User: The target is gibberellin regulated protein from Carya illinoinensis.

Target sequence: MNLLCDCKGKCNYRCSKASRHKMCIRACNTCCSRCNCVPPGTSGNYEVCPCYWHMTTHGGRRKCP

Starting antibody, numbered sequentially along each chain: VH: QVQLQQSGPDVVRPGVSVKISCKGSGYTFTSHLMHWVKQSHAKSLEWIGVIRPKKGVTKYNQKFKGKAAITVDKSSSTAYLELARLTSEDSAIYYCASEDQGDYKLYWGQGTSVTVSS VL: DIVLTQSPATLSVTPGDSVSLSCRASQTVSLYLHWYQQKSHESPRLLIKYAKILDSGIPSRFSGSGSGTDFTLSINSVETEDFGMYFCQQIYNMIATFGAGTKLELK

Modelled complex:
């Protein structure tokens, strides 16, 4: 699984419609490197990647785009 | 438009090897995972394994370790499935399937029939 | 090994009927379940990925639900092009297995 996970490619797609593209890419790759998973599509579908979904900032807000 | 073209049918004797090809076109070959799937006489589908063409990394169904070898040639955008020491249980249709890593859409080849005949 | 049990084996319907196809896993597969359609002499076609995400280009009359061990593929108002075999596939723990299929046929 881990070596098959192309975080860079997945995050490039995930963030392709983000208004803050560089911030999206950084956050996505951080989350993907920990979780080896990025939800499909450009938004939503978080339930496919529970680790990614439940990562939060110090303020308790969702960290991963 | 993603297209996968597989090699033609093979009729072979038990004990030999066969190598099936799957040429991808209409997309960046190294941006997708490539899967191989077996469909036996009973129409059941079995996942054989997957390769990440960019890195050459593979993962196999344990049932097919020692039986199947998945490789790619990036310069020709072609994936291969080699089946060793064929028996009648290996008679099946074999599919390649390309997986887009953005939306996980799958694209299937047309299938390759392998018949192992005594 | 995870076993997927599909029911019914055959479902005979008239176009316009709404139907549900069942797939049960012998142990939890979370959301890691896909649905495929295969018509005679054709390659499998992905319909639903990760239990409920409709693949691009698949008509909205198809939908998927469930998680864990019990999954359903629903077809709202079956059309004539929908007849064929339907397979579920799990990808939990990177070892994929398929159910034996449900045949959807004209009554």
């Amino acid at each position: 699984m881990n070596l098959l996970c192309d975080c860079k490619g997945k995050c490039n797609y995930r963030c392709s419609k983000a208004s803050r593209h560089k911030m999206c890419i950084r956050a996505c790759n951080t989350c993907c490197s920990r979780c080896n998973c990025v939800p499909p599509g450009t938004s939503g579908n978080y339930e496919v990647c529970p680790c990614y979904w439940h990562m939060t900032t110090h303020g308790g807000r969702r960290k991963c785009p | 438009q993603v297209q996968l073209q597989q090699s033609g049918p093979d009729v072979v004797r038990p004990g030999v090897s066969v190598k099936i090809s799957c040429k991808g076109s209409g997309y960046t070959f190294t941006s997708h995972l490539m899967h191989w799937v077996k469909q036996s006489h009973a129409k059941s589908l079995e996942w054989i394994g997957v390769i990440r063409p960019k890195k050459g990394v593979t993962k196999y169904n344990q049932k097919f370790k020692g039986k199947a070898a998945i490789t790619v040639d990036k310069s020709s955008s072609t994936a291969y499935l080699e089946l060793a020491r064929l028996t009648s249980e290996d008679s099946a249709i074999y599919y390649c399937a390309s997986e887009d890593q953005g939306d996980y859409k799958l694209y299937w080849g047309q299938g390759t029939s392998v018949t192992v005949s005594s | 090994d995870i076993v997927l049990t599909q029911s019914p084996a055959t479902l005979s319907v008239t176009p316009g009927d709404s139907v549900s196809l069942s797939c049960r896993a012998s142990q939890t597969v979370s959301l890691y379940l896909h649905w495929y359609q295969q018509k005679s002499h054709e390659s499998p076609r992905l319909l639903i990925k990760y239990a409920k995400i409709l693949d691009s280009g698949i008509p909205s009359r198809f939908s998927g639900s469930g998680s864990g061990t019990d999954f359903t593929l629903s077809i709202n108002s079956v059309e004539t092009e929908d007849f064929g075999m339907y397979f579920c596939q799990q990808i939990y723990n990177m070892i994929a297995t398929f159910g034996a299929g449900t045949k959807l046929e004209l009554k």

All structures and binding effects here are computed, not measured.

What do Y to K at heavy position 104 and Y to A at light position 50 do?

Advisor: They are predicted to weaken binding greatly. Heavy Y104, in CDR-H3, hydrogen-bonds to target K10 and the V38 backbone and rests on P40, while light Y50, in CDR-L2, lies against target V48. The mutant has no reliable pose, but losing both rings plausibly removes needed packing.

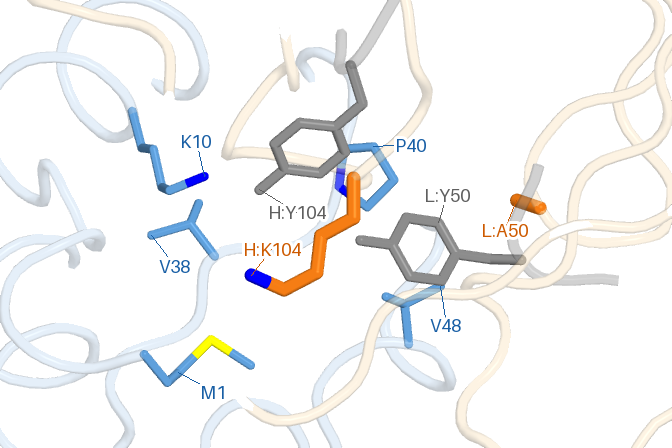
Heavy Y to K at 104 and light Y to A at 50, overlaid on the earlier pose near target K10, P40 and V48, with old side chains gray, new ones orange and target residues blue. Only one of the repeated predictions is pictured each time, with dashes for its possible hydrogen bonds; the description keeps to bonds found in a majority of the models.

User: And I to L at heavy 51 with R to S at heavy 52?

Advisor: This pair is predicted to diminish binding. Heavy I51 has no steady contact, but its CDR-H2 neighbor R52 hydrogen-bonds to the target's L3 backbone, packs against L4 and salt-bridges D6. The new pose is uncertain, though serine lacks arginine's reach and charge.

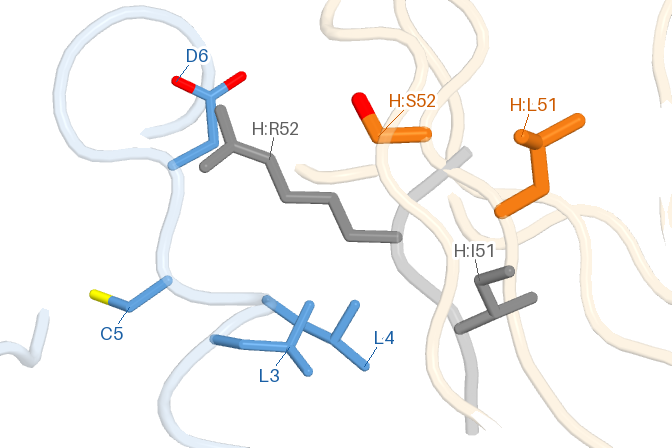
Both heavy mutations, at 51 and 52, beside target L3, L4 and D6.

User: What about L to Y at heavy 33 with M to I at light 94?

Advisor: The mutations are predicted to weaken binding sharply. Heavy L33, in CDR-H1, and light M94, in CDR-L3, only graze target L4. Crowding is possible, but these faint contacts and an unsettled pose leave the loss unexplained.

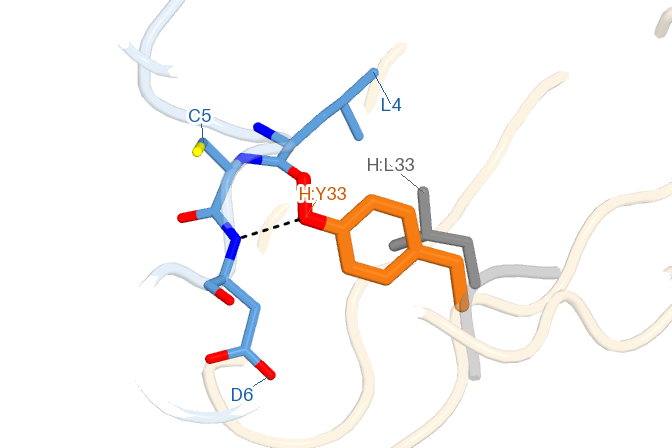
Heavy L to Y at 33 near target L4, C5 and D6.

User: L to F at light 31, with Y to Q at light 50?

Advisor: That is predicted to diminish binding substantially. Light L31, in CDR-L1, packs against target E47, and light Y50 against V48. No dependable pose emerges; phenylalanine may be too bulky, or glutamine a poor partner for valine.

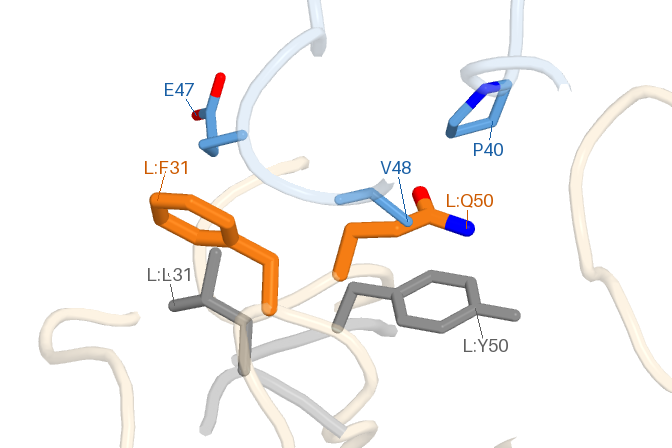
The light 31 and 50 mutations, overlaid on the earlier pose by target P40, E47 and V48.

User: How about K to R at heavy 54 and Y to F at heavy 104?

Advisor: Though conservative, they are predicted to weaken binding severely. Heavy K54, in CDR-H2, salt-bridges target D6, and arginine keeps that charge. Phenylalanine lacks the hydroxyl of heavy Y104, so lost hydrogen bonding is a plausible cause, with no trustworthy pose to confirm it.

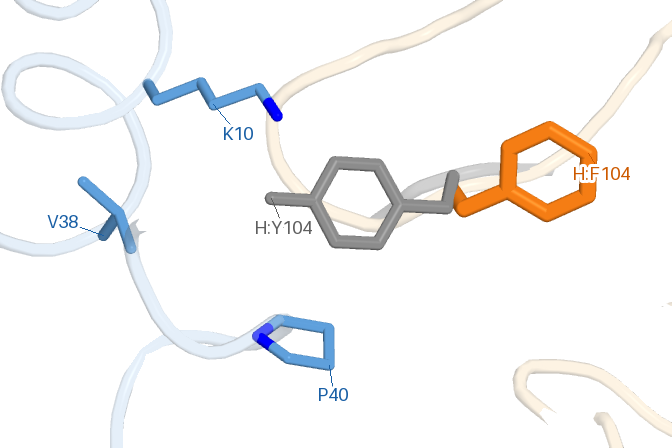
Heavy Y to F at 104 beside target K10, V38 and P40.

User: G to K at heavy 102, plus M to D at light 94?

Advisor: The combination is predicted to diminish binding greatly. Heavy G102 forms a backbone hydrogen bond with target G41, and light M94 brushes target L4. The mutant's placement is unclear, and either new charged side chain could be responsible.

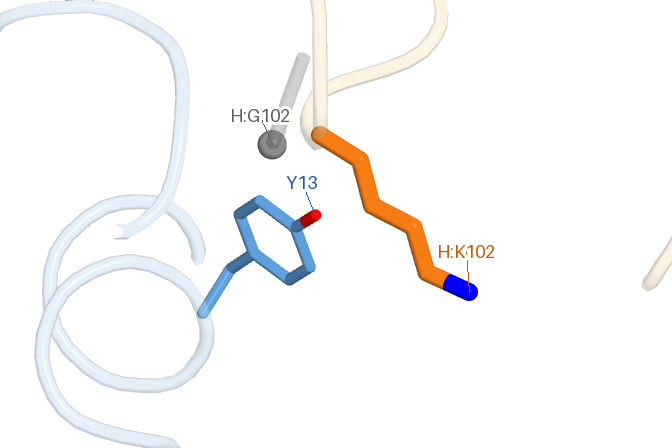
Heavy G to K at 102 near target Y13.

User: What of R to N at heavy 52 with Q to V at heavy 101?

Advisor: These are predicted to weaken binding. Asparagine cannot reproduce heavy R52's salt bridge to target D6, and valine's side chain cannot hydrogen-bond to target K10 as heavy Q101 does. Either loss might matter, but the pose is unresolved.

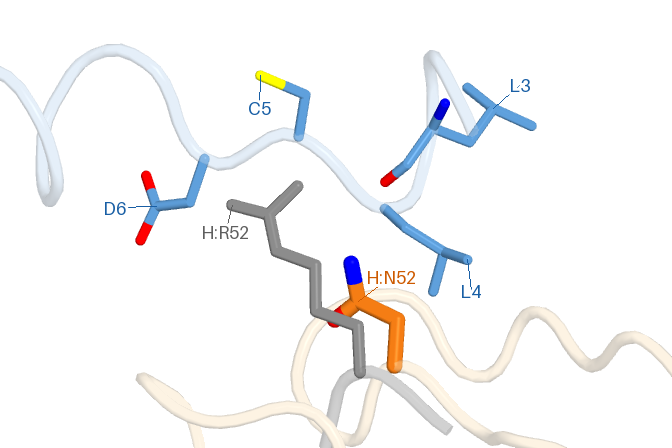
Heavy R to N at 52, overlaid on the earlier pose near target L3, L4 and D6.

User: And G to P at heavy 102 with Y to E at heavy 104?

Advisor: This mutant is predicted to diminish binding. Proline restricts the backbone that meets target G41, and glutamate, though complementary to target K10, has no ring to lay on P40. Without a firm pose, both explanations are tentative.

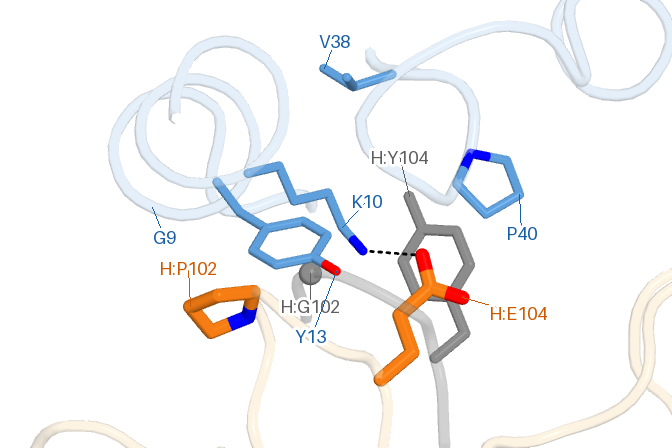
The heavy 102 and 104 mutations near target K10, Y13, V38 and P40.

User: D to W at heavy 103, with M to E at light 94?

Advisor: Together they are predicted to boost binding, and this mutant becomes the incumbent. Heavy D103 lay against target Y13, whereas tryptophan covers target P40 and G41. Light E94 packs against target L4 and hydrogen-bonds to N2. Heavy Q101 also gains contact with target G9, and light Y50 with target P40. Broader packing and the new hydrogen bond may both contribute.

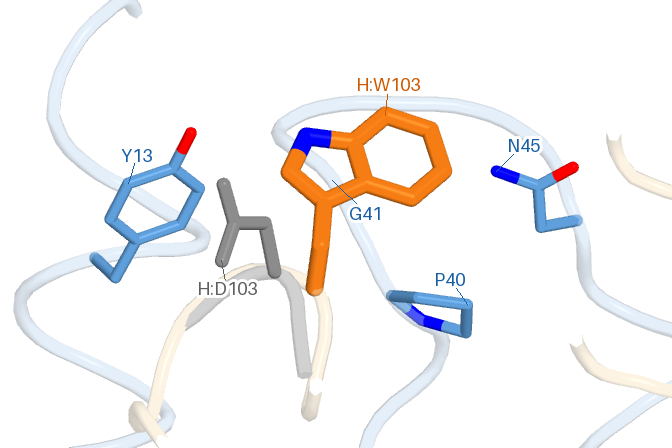
Heavy D to W at 103 among target Y13, P40, G41 and N45.

User: On that incumbent, what about Y to F at light 32 and Y to L at light 50?

Advisor: They are predicted to weaken binding. Light F32, in CDR-L1, still touches target V48 and adds C37, but loses tyrosine's hydrogen bond to the V48 backbone. Light L50 keeps target P40 but loses V48, and heavy R52 slips off target L4. A looser hold on V48 is a likely cause.

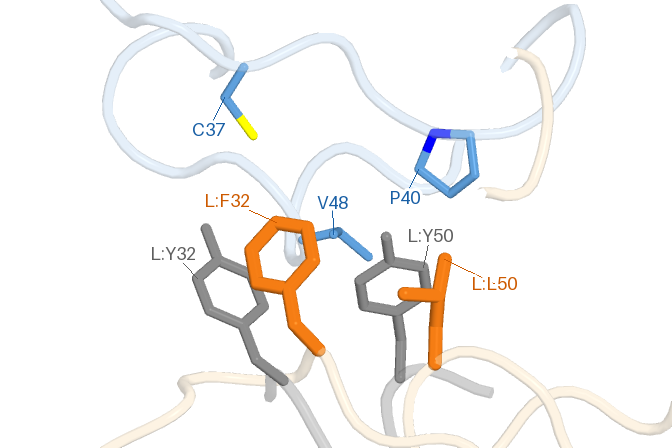
The light 32 and 50 mutations beside target C37, P40 and V48.

User: R to L at heavy 52, with Y to D at light 50?

Advisor: The pair is predicted to diminish binding drastically. No convincing pose is found. Leucine cannot replace heavy R52's polar contacts with target L3 and D6, and aspartate seems ill suited to the nonpolar target P40 and V48 under light Y50.

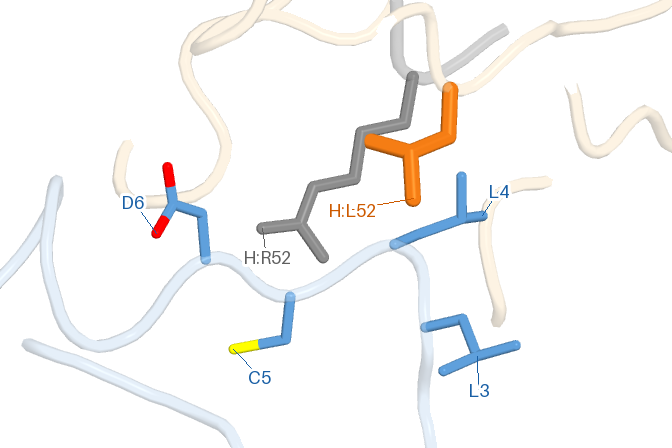
Heavy R to L at 52, overlaid on the earlier pose by target L3, L4 and D6.

User: What about G to P at heavy 102 with Y to K at light 92?

Advisor: That is predicted to weaken binding. Heavy P102 trades the hydrogen bond with target G41 for packing on K10 and Y13. Heavy Q101 gains a hydrogen bond to the target's L4 backbone, but heavy R52 and K54 lose their salt bridges to target D6, which may outweigh it. Light 92, in CDR-L3, has no steady contact either way.

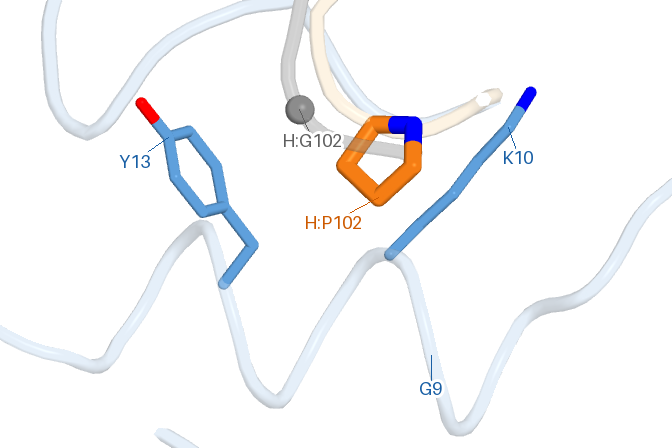
Heavy G to P at 102 near target G9, K10 and Y13.

User: And G to P at heavy 102 with Y to F at heavy 104?

Advisor: These are predicted to diminish binding steeply. Proline again leaves target G41, now for G9, K10 and Y13, while heavy F104 loses tyrosine's contacts with target K10, V38 and P40. The salt bridges to target D6 break, and heavy K59 leaves target L4. New hydrogen bonds from heavy R52 and Q101 to the L4 backbone apparently cannot compensate.

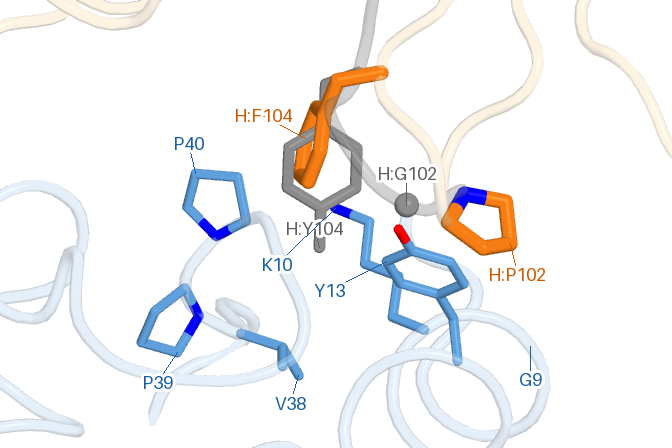
The heavy 102 and 104 mutations near target G9, K10, Y13 and P40.

User: W to E at heavy 103, with E to D at light 94?

Advisor: This combination is predicted to strengthen binding, giving a new incumbent. Heavy E103 leaves target P40 and G41 for Y13, and light D94 loses steady contact with target N2 and L4. Heavy K54's salt bridge and heavy G102's hydrogen bond also go. However, heavy R52 and Q101 now hydrogen-bond to the target's L4 backbone, and Q101 to the D6 backbone too, so a better fit along that loop may explain the gain.

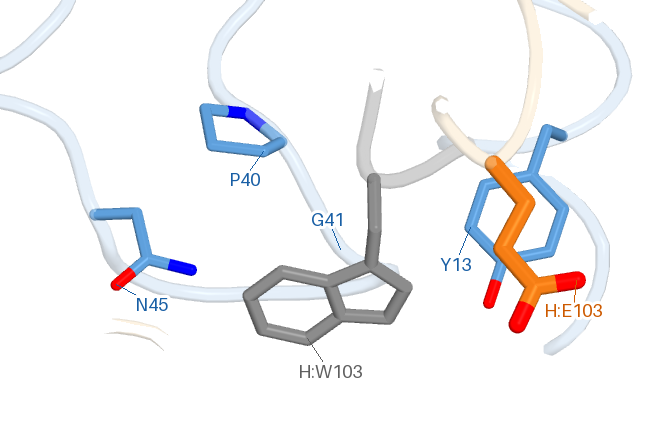
Heavy W to E at 103 near target Y13, P40, G41 and N45.

User: What about L to I at heavy 106 with Y to K at light 92?

Advisor: They are predicted to boost binding and are carried forward. Neither heavy 106, in CDR-H3, nor light 92 steadily touches the target before or after. Light D94 gains packing on target L4, while heavy R52 loses its hydrogen bond to that residue's backbone. These shifts do not clearly explain the gain.

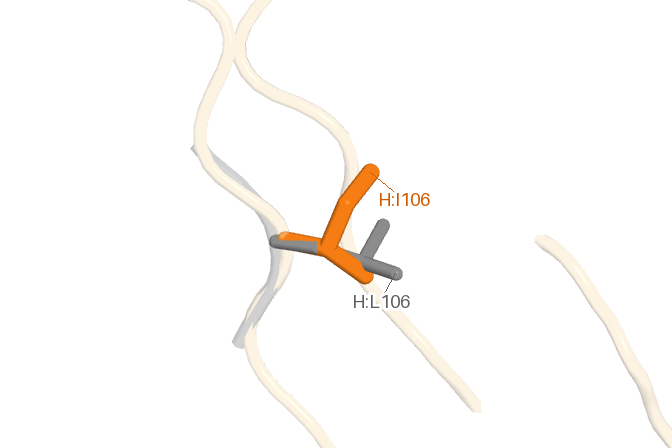
Heavy L to I at 106, with no target residue close enough to draw.

User: Which design is best overall, and what does this target want?

Advisor: The latest incumbent is best, and is predicted to strengthen binding greatly over the start, with a confidently modelled interface. It carries D to E at heavy 103, L to I at heavy 106, Y to K at light 92 and M to D at light 94.

Final sequence: VH: QVQLQQSGPDVVRPGVSVKISCKGSGYTFTSHLMHWVKQSHAKSLEWIGVIRPKKGVTKYNQKFKGKAAITVDKSSSTAYLELARLTSEDSAIYYCASEDQGEYKIYWGQGTSVTVSS VL: DIVLTQSPATLSVTPGDSVSLSCRASQTVSLYLHWYQQKSHESPRLLIKYAKILDSGIPSRFSGSGSGTDFTLSINSVETEDFGMYFCQQIKNDIATFGAGTKLELK

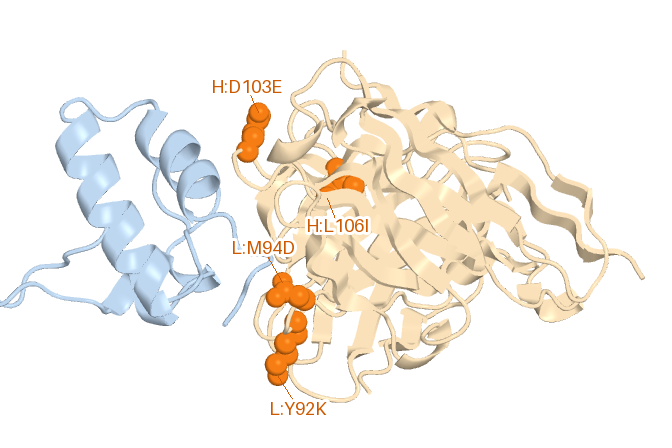
The final complex, target pale blue and binder pale orange, with side chains that differ from the start as orange spheres.

At the target's N-terminal loop, the predictions favor arginine's length and charge at heavy 52 to pair with D6, and aliphatic packing from heavy V50, V57 and K59 around L3 and L4. Heavy Q101 supplies hydrogen bonds to that loop's backbone, and a short acid at light 94 reaches target N2. Glutamate at heavy 103 rests on target Y13.

Around target P40, N45, E47 and V48, they favor nonpolar and aromatic surfaces: light L31, I53, Y50 and Y32, the last with its hydrogen bond to the V48 backbone.

They argue against replacing heavy R52, light Y50, heavy G102 or heavy Y104, although the last two make no steady contact in the final model. Because every mutation came paired with another, these preferences remain inferences.